# Reading the interface of a minibinder for YxeO

The starting design is a helical minibinder of 74 residues, modeled against the putative amino-acid import ATP-binding protein YxeO from Alphaproteobacteria.

Target sequence: MRDLVSEMARRITVNGLQIARNGTALLDVPHLTLSGPGPTLILGPNGAGKSLLLRCLHGLIAPDKGSVEQDGVPLNADHKARQAMVFQQPVLLRRSVAANLDFVLKRQGLQRVARKTRIADLLAQGGLEGKARQAARSLSGGEAQRLAILRALALDPDTLFLDEPTSALDPGATQVIERMILRASEGGVRIVMVTHDIGQARRLASDVVMMQGGHVVEHGDARQVLDDPKSDASRRYLSGGLVT

Starting binder sequence: MEFLFKFVDKVKNPKIRKILKKALEEFKKSGNKEDLLQNFEYIVEKYGGDDDSDDDEVLEFLIELIEFMREENR

In silico complex, binder last:
């Protein structure tokens, strides 16, 4: 059982976040607090600023104005050392599946025997244990994405950011990745994920951030936002997503 | 960009260092992100297959940059 103080200390807070390019406002988020527990999913139409918000939360992009805080303090190098990012199209080294995990584990100072044990455990979590010696670049898109998530989890992150990790995958591959994400969340990893898949949000989300035009138009409990949206923008998006 | 030029000094393989330095110098003049990305992709493709690479830290960083830059083109 998590105590209340621990959960309050794991907040991600946005204040006055702004990005503009060539005179066009791309992101304008006056306030947003992500408290957990459970996965936060960011939804909205293309161009709504979902990925841009995610990257600001991670710290990959510095906003023009405003701030991001984690755990009650401004985003810093210690936070960045304890987080990972998974993009839609992972890059794998021209090495075996196991070697693609091993090279990040070496960087974390694990001894050879501990690394082999960790790799075996990770591969089992992703359903790749029989493919350890296979060339990583021969994996299917779904398998490659599972490996990328395992590589991110190998870092033992406090927070995992995912940018449309299943958008190009079939339903079976998507289900495996969703189980991996939920397992990480249940293990205490904070999940912040961008998706366009409303069904995926219904399956995974604890809370939903709905975006349109660079703004957060609604944020709340996933069941409330998805089943009884309060904003017209949310209703329009959720209706369009259901028919398309 | 200044961080990327300083990162070149960490590269142990002189072939990687030369390619990376030249790519960054050309990017500084041209601003051509696609050419820079192609050079990063080339390095990872050409040199990323050696399990015993002395430059795994560099490769890890380039992977992150490639993934980021591909998403920026979105």

The binder's fourth helix lies across a hydrophobic target patch that includes Phe87, Val91, Leu93 and Phe103, with its acidic side chains reaching nearby arginines. Its third helix and the following loop meet target Arg94, Arg95 and Arg137.

Every structure and binding outcome here is predicted, not measured. Each candidate is compared with the parent sequence, the best design up to that point.

## 1. Position 56

Following p.Asp56Ile, predicted binding is greatly reduced. In the parent, Asp56 on helix 4 forms a salt bridge with target Arg95 and rests against target Phe103. Isoleucine cannot pair with a charge, a plausible cause, although the candidate has no reliable pose to inspect.

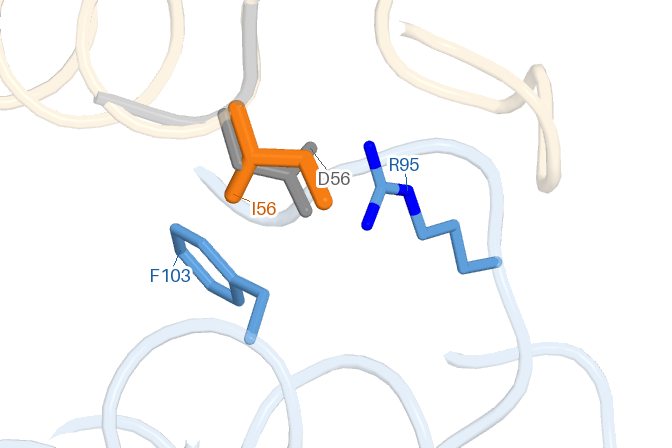
p.Asp56Ile laid onto the parent's pose near target Arg95 and Phe103, with the old side chain gray, the new one orange and target residues blue. In every panel, a dashed line is a polar contact in that particular model; the text counts only contacts that most of the models share.

## 2. Position 53

Engineered into the parent sequence, p.Ser53Lys loosens predicted binding. The loop serine only grazes target Arg95, whereas lysine brings a positive charge close to target Lys106. Repulsion may explain the result, along with the loss of binder Asp50's backbone hydrogen bond to Arg95.

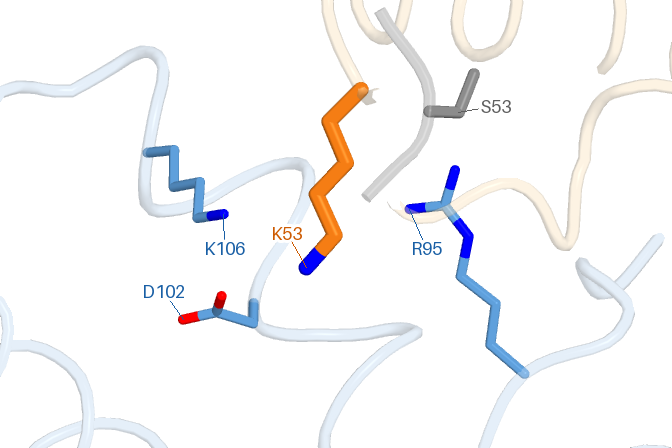
p.Ser53Lys with target Arg95, Asp102 and Lys106.

## 3. Position 45

Modeling suggests that, upon p.Glu45Gly, the binder loses affinity. Glu45 on helix 3 forms salt bridges with target Arg94 and Arg137. Glycine keeps only the backbone hydrogen bond to Arg94, suggesting that the side-chain charge matters.

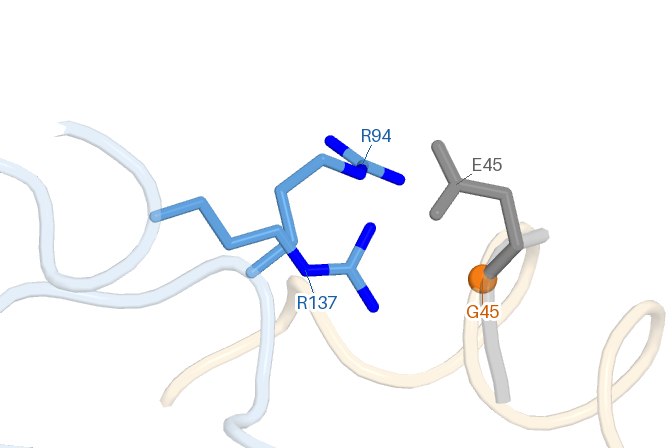
p.Glu45Gly with target Arg94 and Arg137.

## 4. Positions 59 and 71

Under p.Leu59Glu and p.Glu71Thr, predicted affinity goes down sharply. In the parent's helix 4, Leu59 brushes target Leu93 and Arg95, while Glu71 pairs with target Arg55, leans on Phe87 and hydrogen-bonds to the Gln88 backbone. No dependable pose emerges, and either change could be responsible.

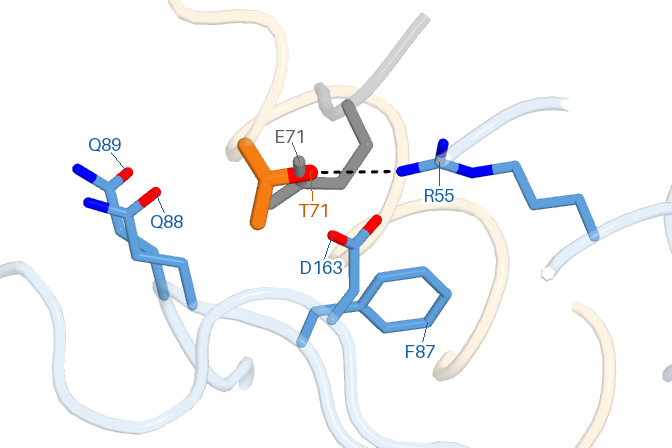
p.Glu71Thr with target Arg55, Phe87, Gln88, Gln89 and Asp163.

## 5. Position 45

For p.Glu45Val, predicted affinity is far lower than the parent's, and the binder's placement is uncertain. Like glycine, valine cannot pair with target Arg94 or Arg137. Its branched side chain also suits helices poorly, which may add to the cost.

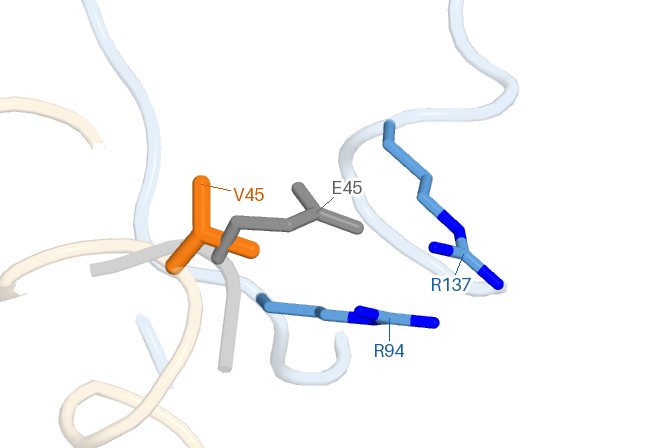
p.Glu45Val with target Arg94 and Arg137.

## 6. Positions 3 and 45

The candidate with p.Phe3Tyr and p.Glu45Asp shows a predicted gain in affinity and becomes the parent sequence. Position 3, on helix 1, has no steady target contact before or after. Asp45 keeps the salt bridge to target Arg137 and the backbone hydrogen bond to Arg94, but drops the Arg94 salt bridge. These contacts do not explain the gain, and neither change can be credited alone.

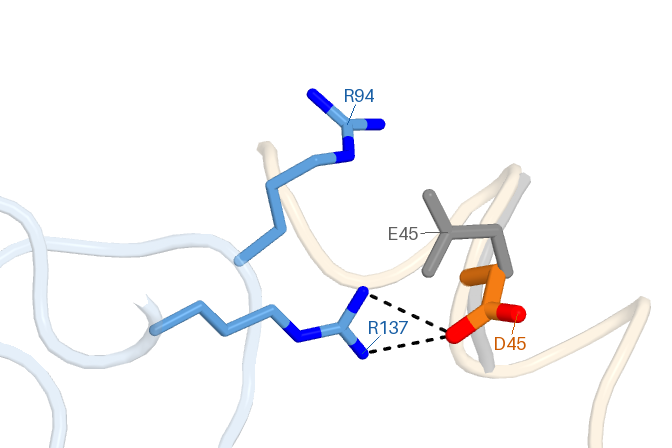
p.Glu45Asp with target Arg94 and Arg137.

## 7. Positions 44 and 72

Following p.Val44Phe and p.Glu72Ser, predicted binding is much weaker. On helix 3, phenylalanine presses against target Val91, Leu92 and Leu93, where valine made only glancing contact. Ser72 gives up a faint touch on target Arg55. Binder Ile63 shifts from target Leu93 to Phe103, so the ring may crowd its neighbors, though the two changes cannot be separated.

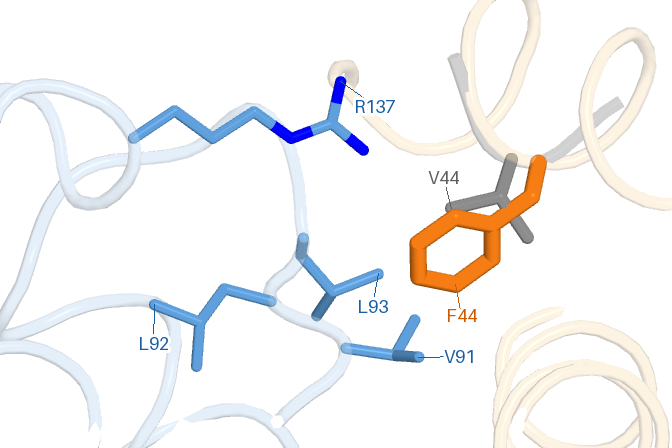
p.Val44Phe with target Val91, Leu92, Leu93 and Arg137.

## 8. Positions 49 and 56

Introduced together, p.Gly49Asp and p.Asp56Ile greatly loosen predicted binding, leaving no trustworthy pose. The parent's loop residue Gly49 skims target Arg94 and Arg95. An acid there evidently does not make up for removing Asp56, the binder's partner for Arg95.

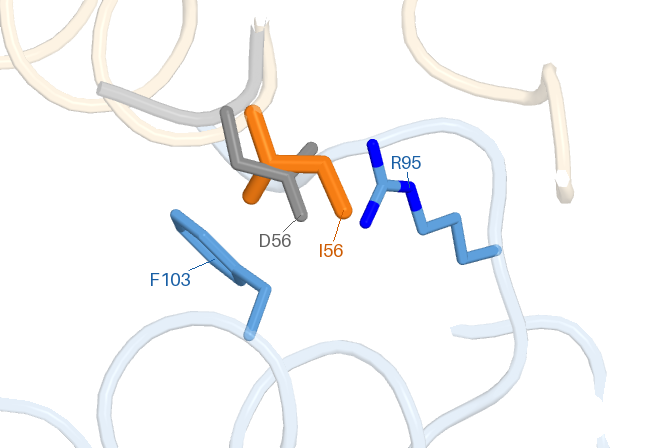
p.Asp56Ile laid onto the parent's pose, with target Arg95 and Phe103.

## 9. Positions 51 and 60

Modeling suggests that, upon p.Asp51Leu and p.Glu60Asn, the binder loses affinity. In the loop, Leu51 lies against target Arg95, replacing Asp51's backbone hydrogen bond to target Lys106. On helix 4, Asn60 still touches target Phe103 but lacks Glu60's contact with Val104 and salt bridge to Arg107. Removing two acids beside a basic surface is a likely cause.

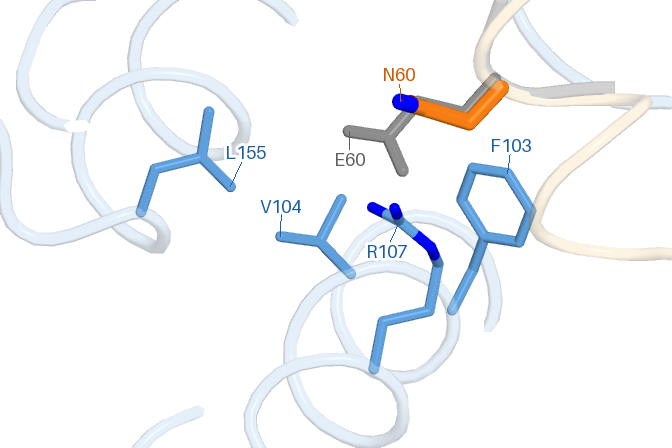
p.Glu60Asn with target Phe103, Val104, Arg107 and Leu155.

## 10. Positions 60 and 67

Under p.Glu60Pro and p.Glu67Asp, predicted affinity falls steeply, with no convincing pose. In the parent, Glu67 lies against target Phe87, Pro90 and Val91, hydrogen-bonds to the Val91 backbone and pairs with Arg151. Aspartate may be too short for this, while proline removes Glu60's charge and could distort helix 4.

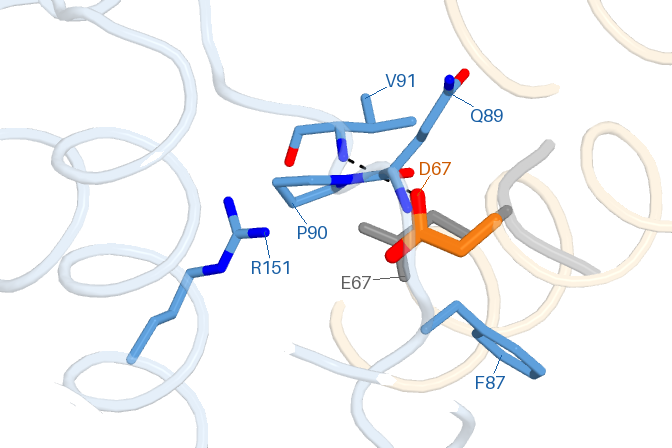
p.Glu67Asp with target Phe87, Gln89, Pro90, Val91 and Arg151.

## 11. Positions 56 and 72

With p.Asp56Gln and p.Glu72Asp, predicted affinity is far lower. Gln56 touches target Phe103 and Arg107 but forms no salt bridge with Arg95. Either acid at position 72 merely grazes target Arg55. The missing charge at 56 is the likelier cause, consistent with the isoleucine results.

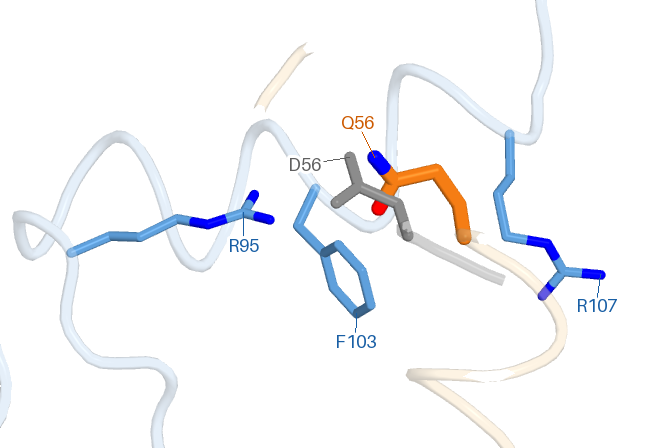
p.Asp56Gln with target Arg95, Phe103 and Arg107.

## 12. Position 49

The p.Gly49His candidate shows a predicted loss in affinity. Histidine adds packing and a hydrogen bond with target Arg94, and binder Asp52 gains a salt bridge to target Lys106, yet binder Lys46 loses its backbone hydrogen bond to Arg94. The contacts offer no clear explanation; the loop may need glycine's flexibility.

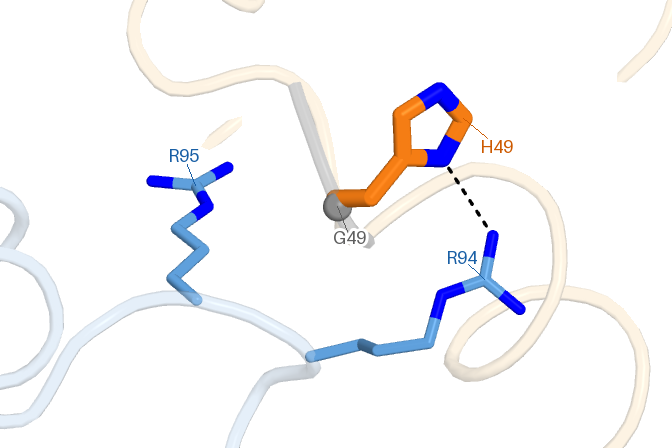
p.Gly49His with target Arg94 and Arg95.

## 13. Positions 57 and 63

Following p.Glu57Asp and p.Ile63Met, both on helix 4, predicted binding is reduced. The shorter Asp57 hardly reaches target Arg107, which Glu57 lay against. Met63 keeps isoleucine's contacts with target Val91 and Leu93 and adds Phe103. Either the lost reach or methionine's greater flexibility could be costly.

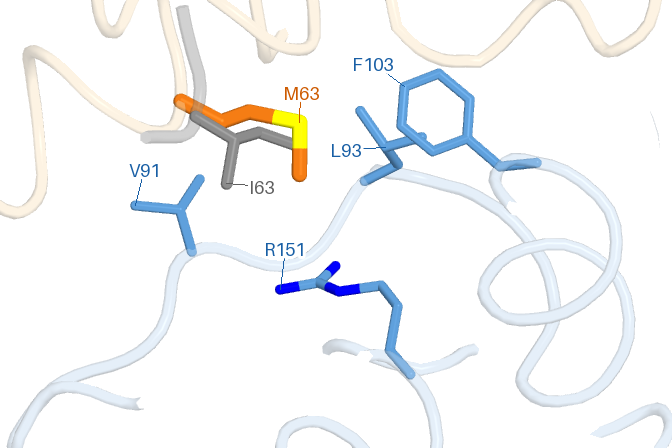
p.Ile63Met with target Val91, Leu93, Phe103 and Arg151.

## 14. Position 74

Engineered into the parent sequence, p.Arg74Lys roughly preserves predicted binding and is not carried forward. The binder's terminal arginine pairs with target Glu164, whereas lysine only brushes target Gln88 and Gln89. That salt bridge appears to contribute little, perhaps because chain ends are mobile.

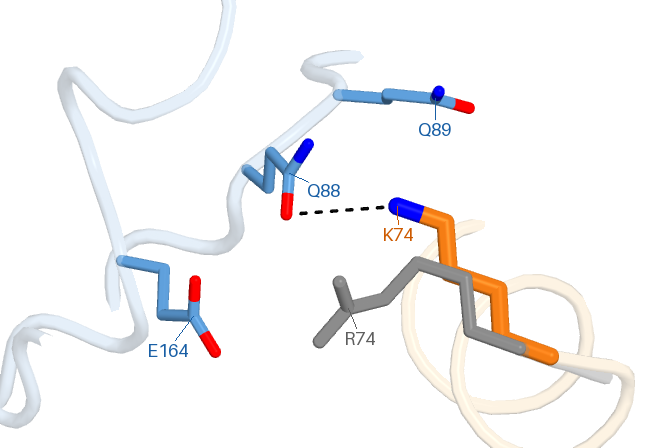
p.Arg74Lys with target Gln88, Gln89 and Glu164.

## 15. Position 64

Modeling suggests that, upon p.Glu64Leu, the binder gains affinity, and this candidate becomes the parent sequence. Glu64 on helix 4 made no lasting target contact, but leucine nestles against target Leu60, Met85 and Phe87. Covering this hydrophobic surface probably outweighs the loss of binder Lys46's backbone hydrogen bond to target Arg94.

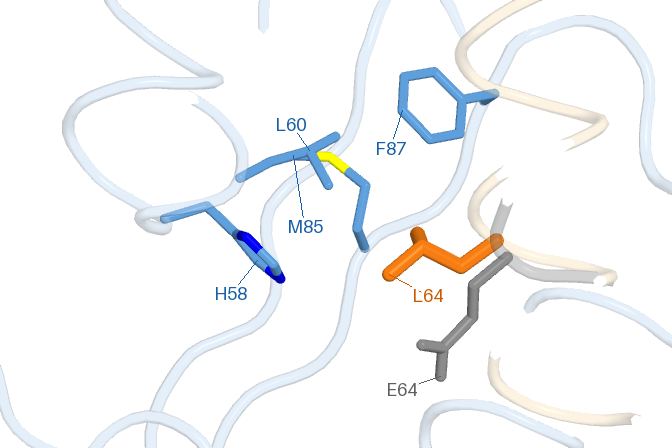
p.Glu64Leu with target His58, Leu60, Met85 and Phe87.

## 16. Positions 56 and 63

Under p.Asp56Ile and p.Ile63Met, predicted affinity drops sharply. Met63 touches target Val91 and Leu93, as isoleucine did. Ile56 contacts target Phe103 and Arg107 but loses the Arg95 salt bridge. Backbone hydrogen bonds from binder Asp45, Gly48 and Asp50 to target Arg94 and Arg95 also disappear, and new salt bridges elsewhere apparently fail to compensate.

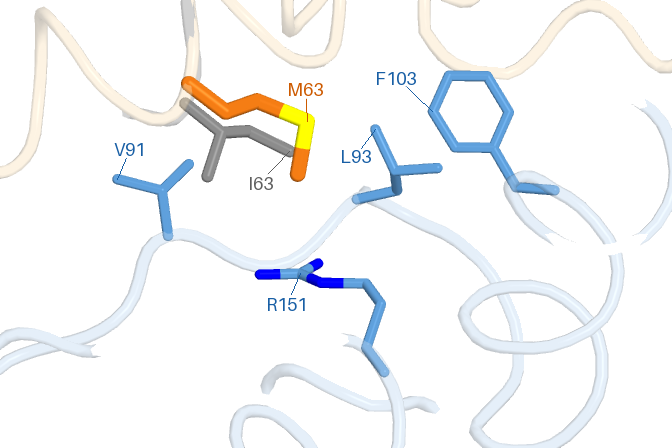
p.Ile63Met with target Val91, Leu93, Phe103 and Arg151.

## 17. Position 56

With p.Asp56Ile alone, predicted affinity is far lower than the parent's, so a large loss does not require Met63. Isoleucine again meets target Phe103 and Arg107, while the salt bridge to target Arg95 and binder Asp50's backbone hydrogen bond to it both vanish. Asp56 may hold that arginine in place for the loop.

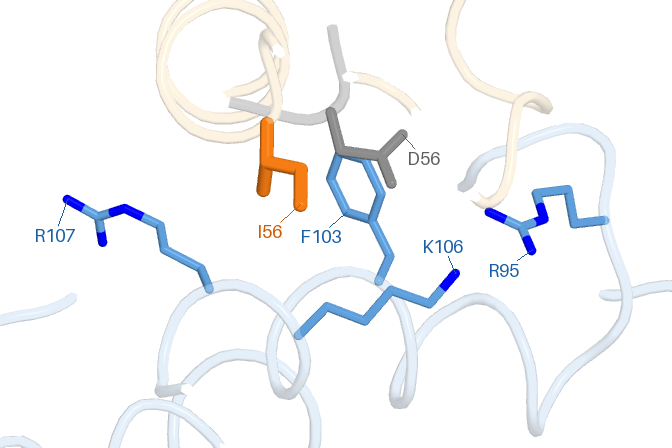
p.Asp56Ile with target Arg95, Phe103, Lys106 and Arg107.

## What the predictions favor

The best design is candidate 15, carrying p.Phe3Tyr, p.Glu45Asp and p.Glu64Leu. Its interface is confidently modeled, and its predicted binding is far better than the starting design's.

Final binder sequence: MEYLFKFVDKVKNPKIRKILKKALEEFKKSGNKEDLLQNFEYIVDKYGGDDDSDDDEVLEFLILLIEFMREENR

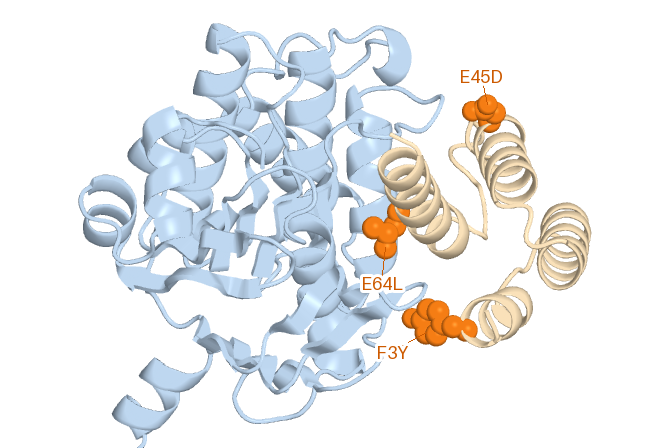
The final complex, with the target pale blue, the binder pale orange and side chains that differ from the start as orange spheres.

The predictions favor a hydrophobic center bordered by acids. Binder Leu64 covers target Leu60, Met85 and Phe87, alongside binder Ile63, Ile66 and Phe68, the last two never varied. Around them, the binder does best with aspartate at 56 for target Arg95 and an acid at 45 for target Arg137. Binder Glu60 and Glu67, which pair with target Arg107 and Arg151, look worth keeping, as does Glu71, though all three were changed only in combination.

The models disfavor neutral side chains at binder positions 45 and 56, lysine at 53 beside target Lys106, and replacing Gly49. Proline within helix 4 and a bulky ring at 44 are also suspect, on less direct evidence. Extra contacts alone do not ensure better predicted binding; the clearest gain comes from giving an uncovered hydrophobic patch a matching side chain while keeping the key salt bridges.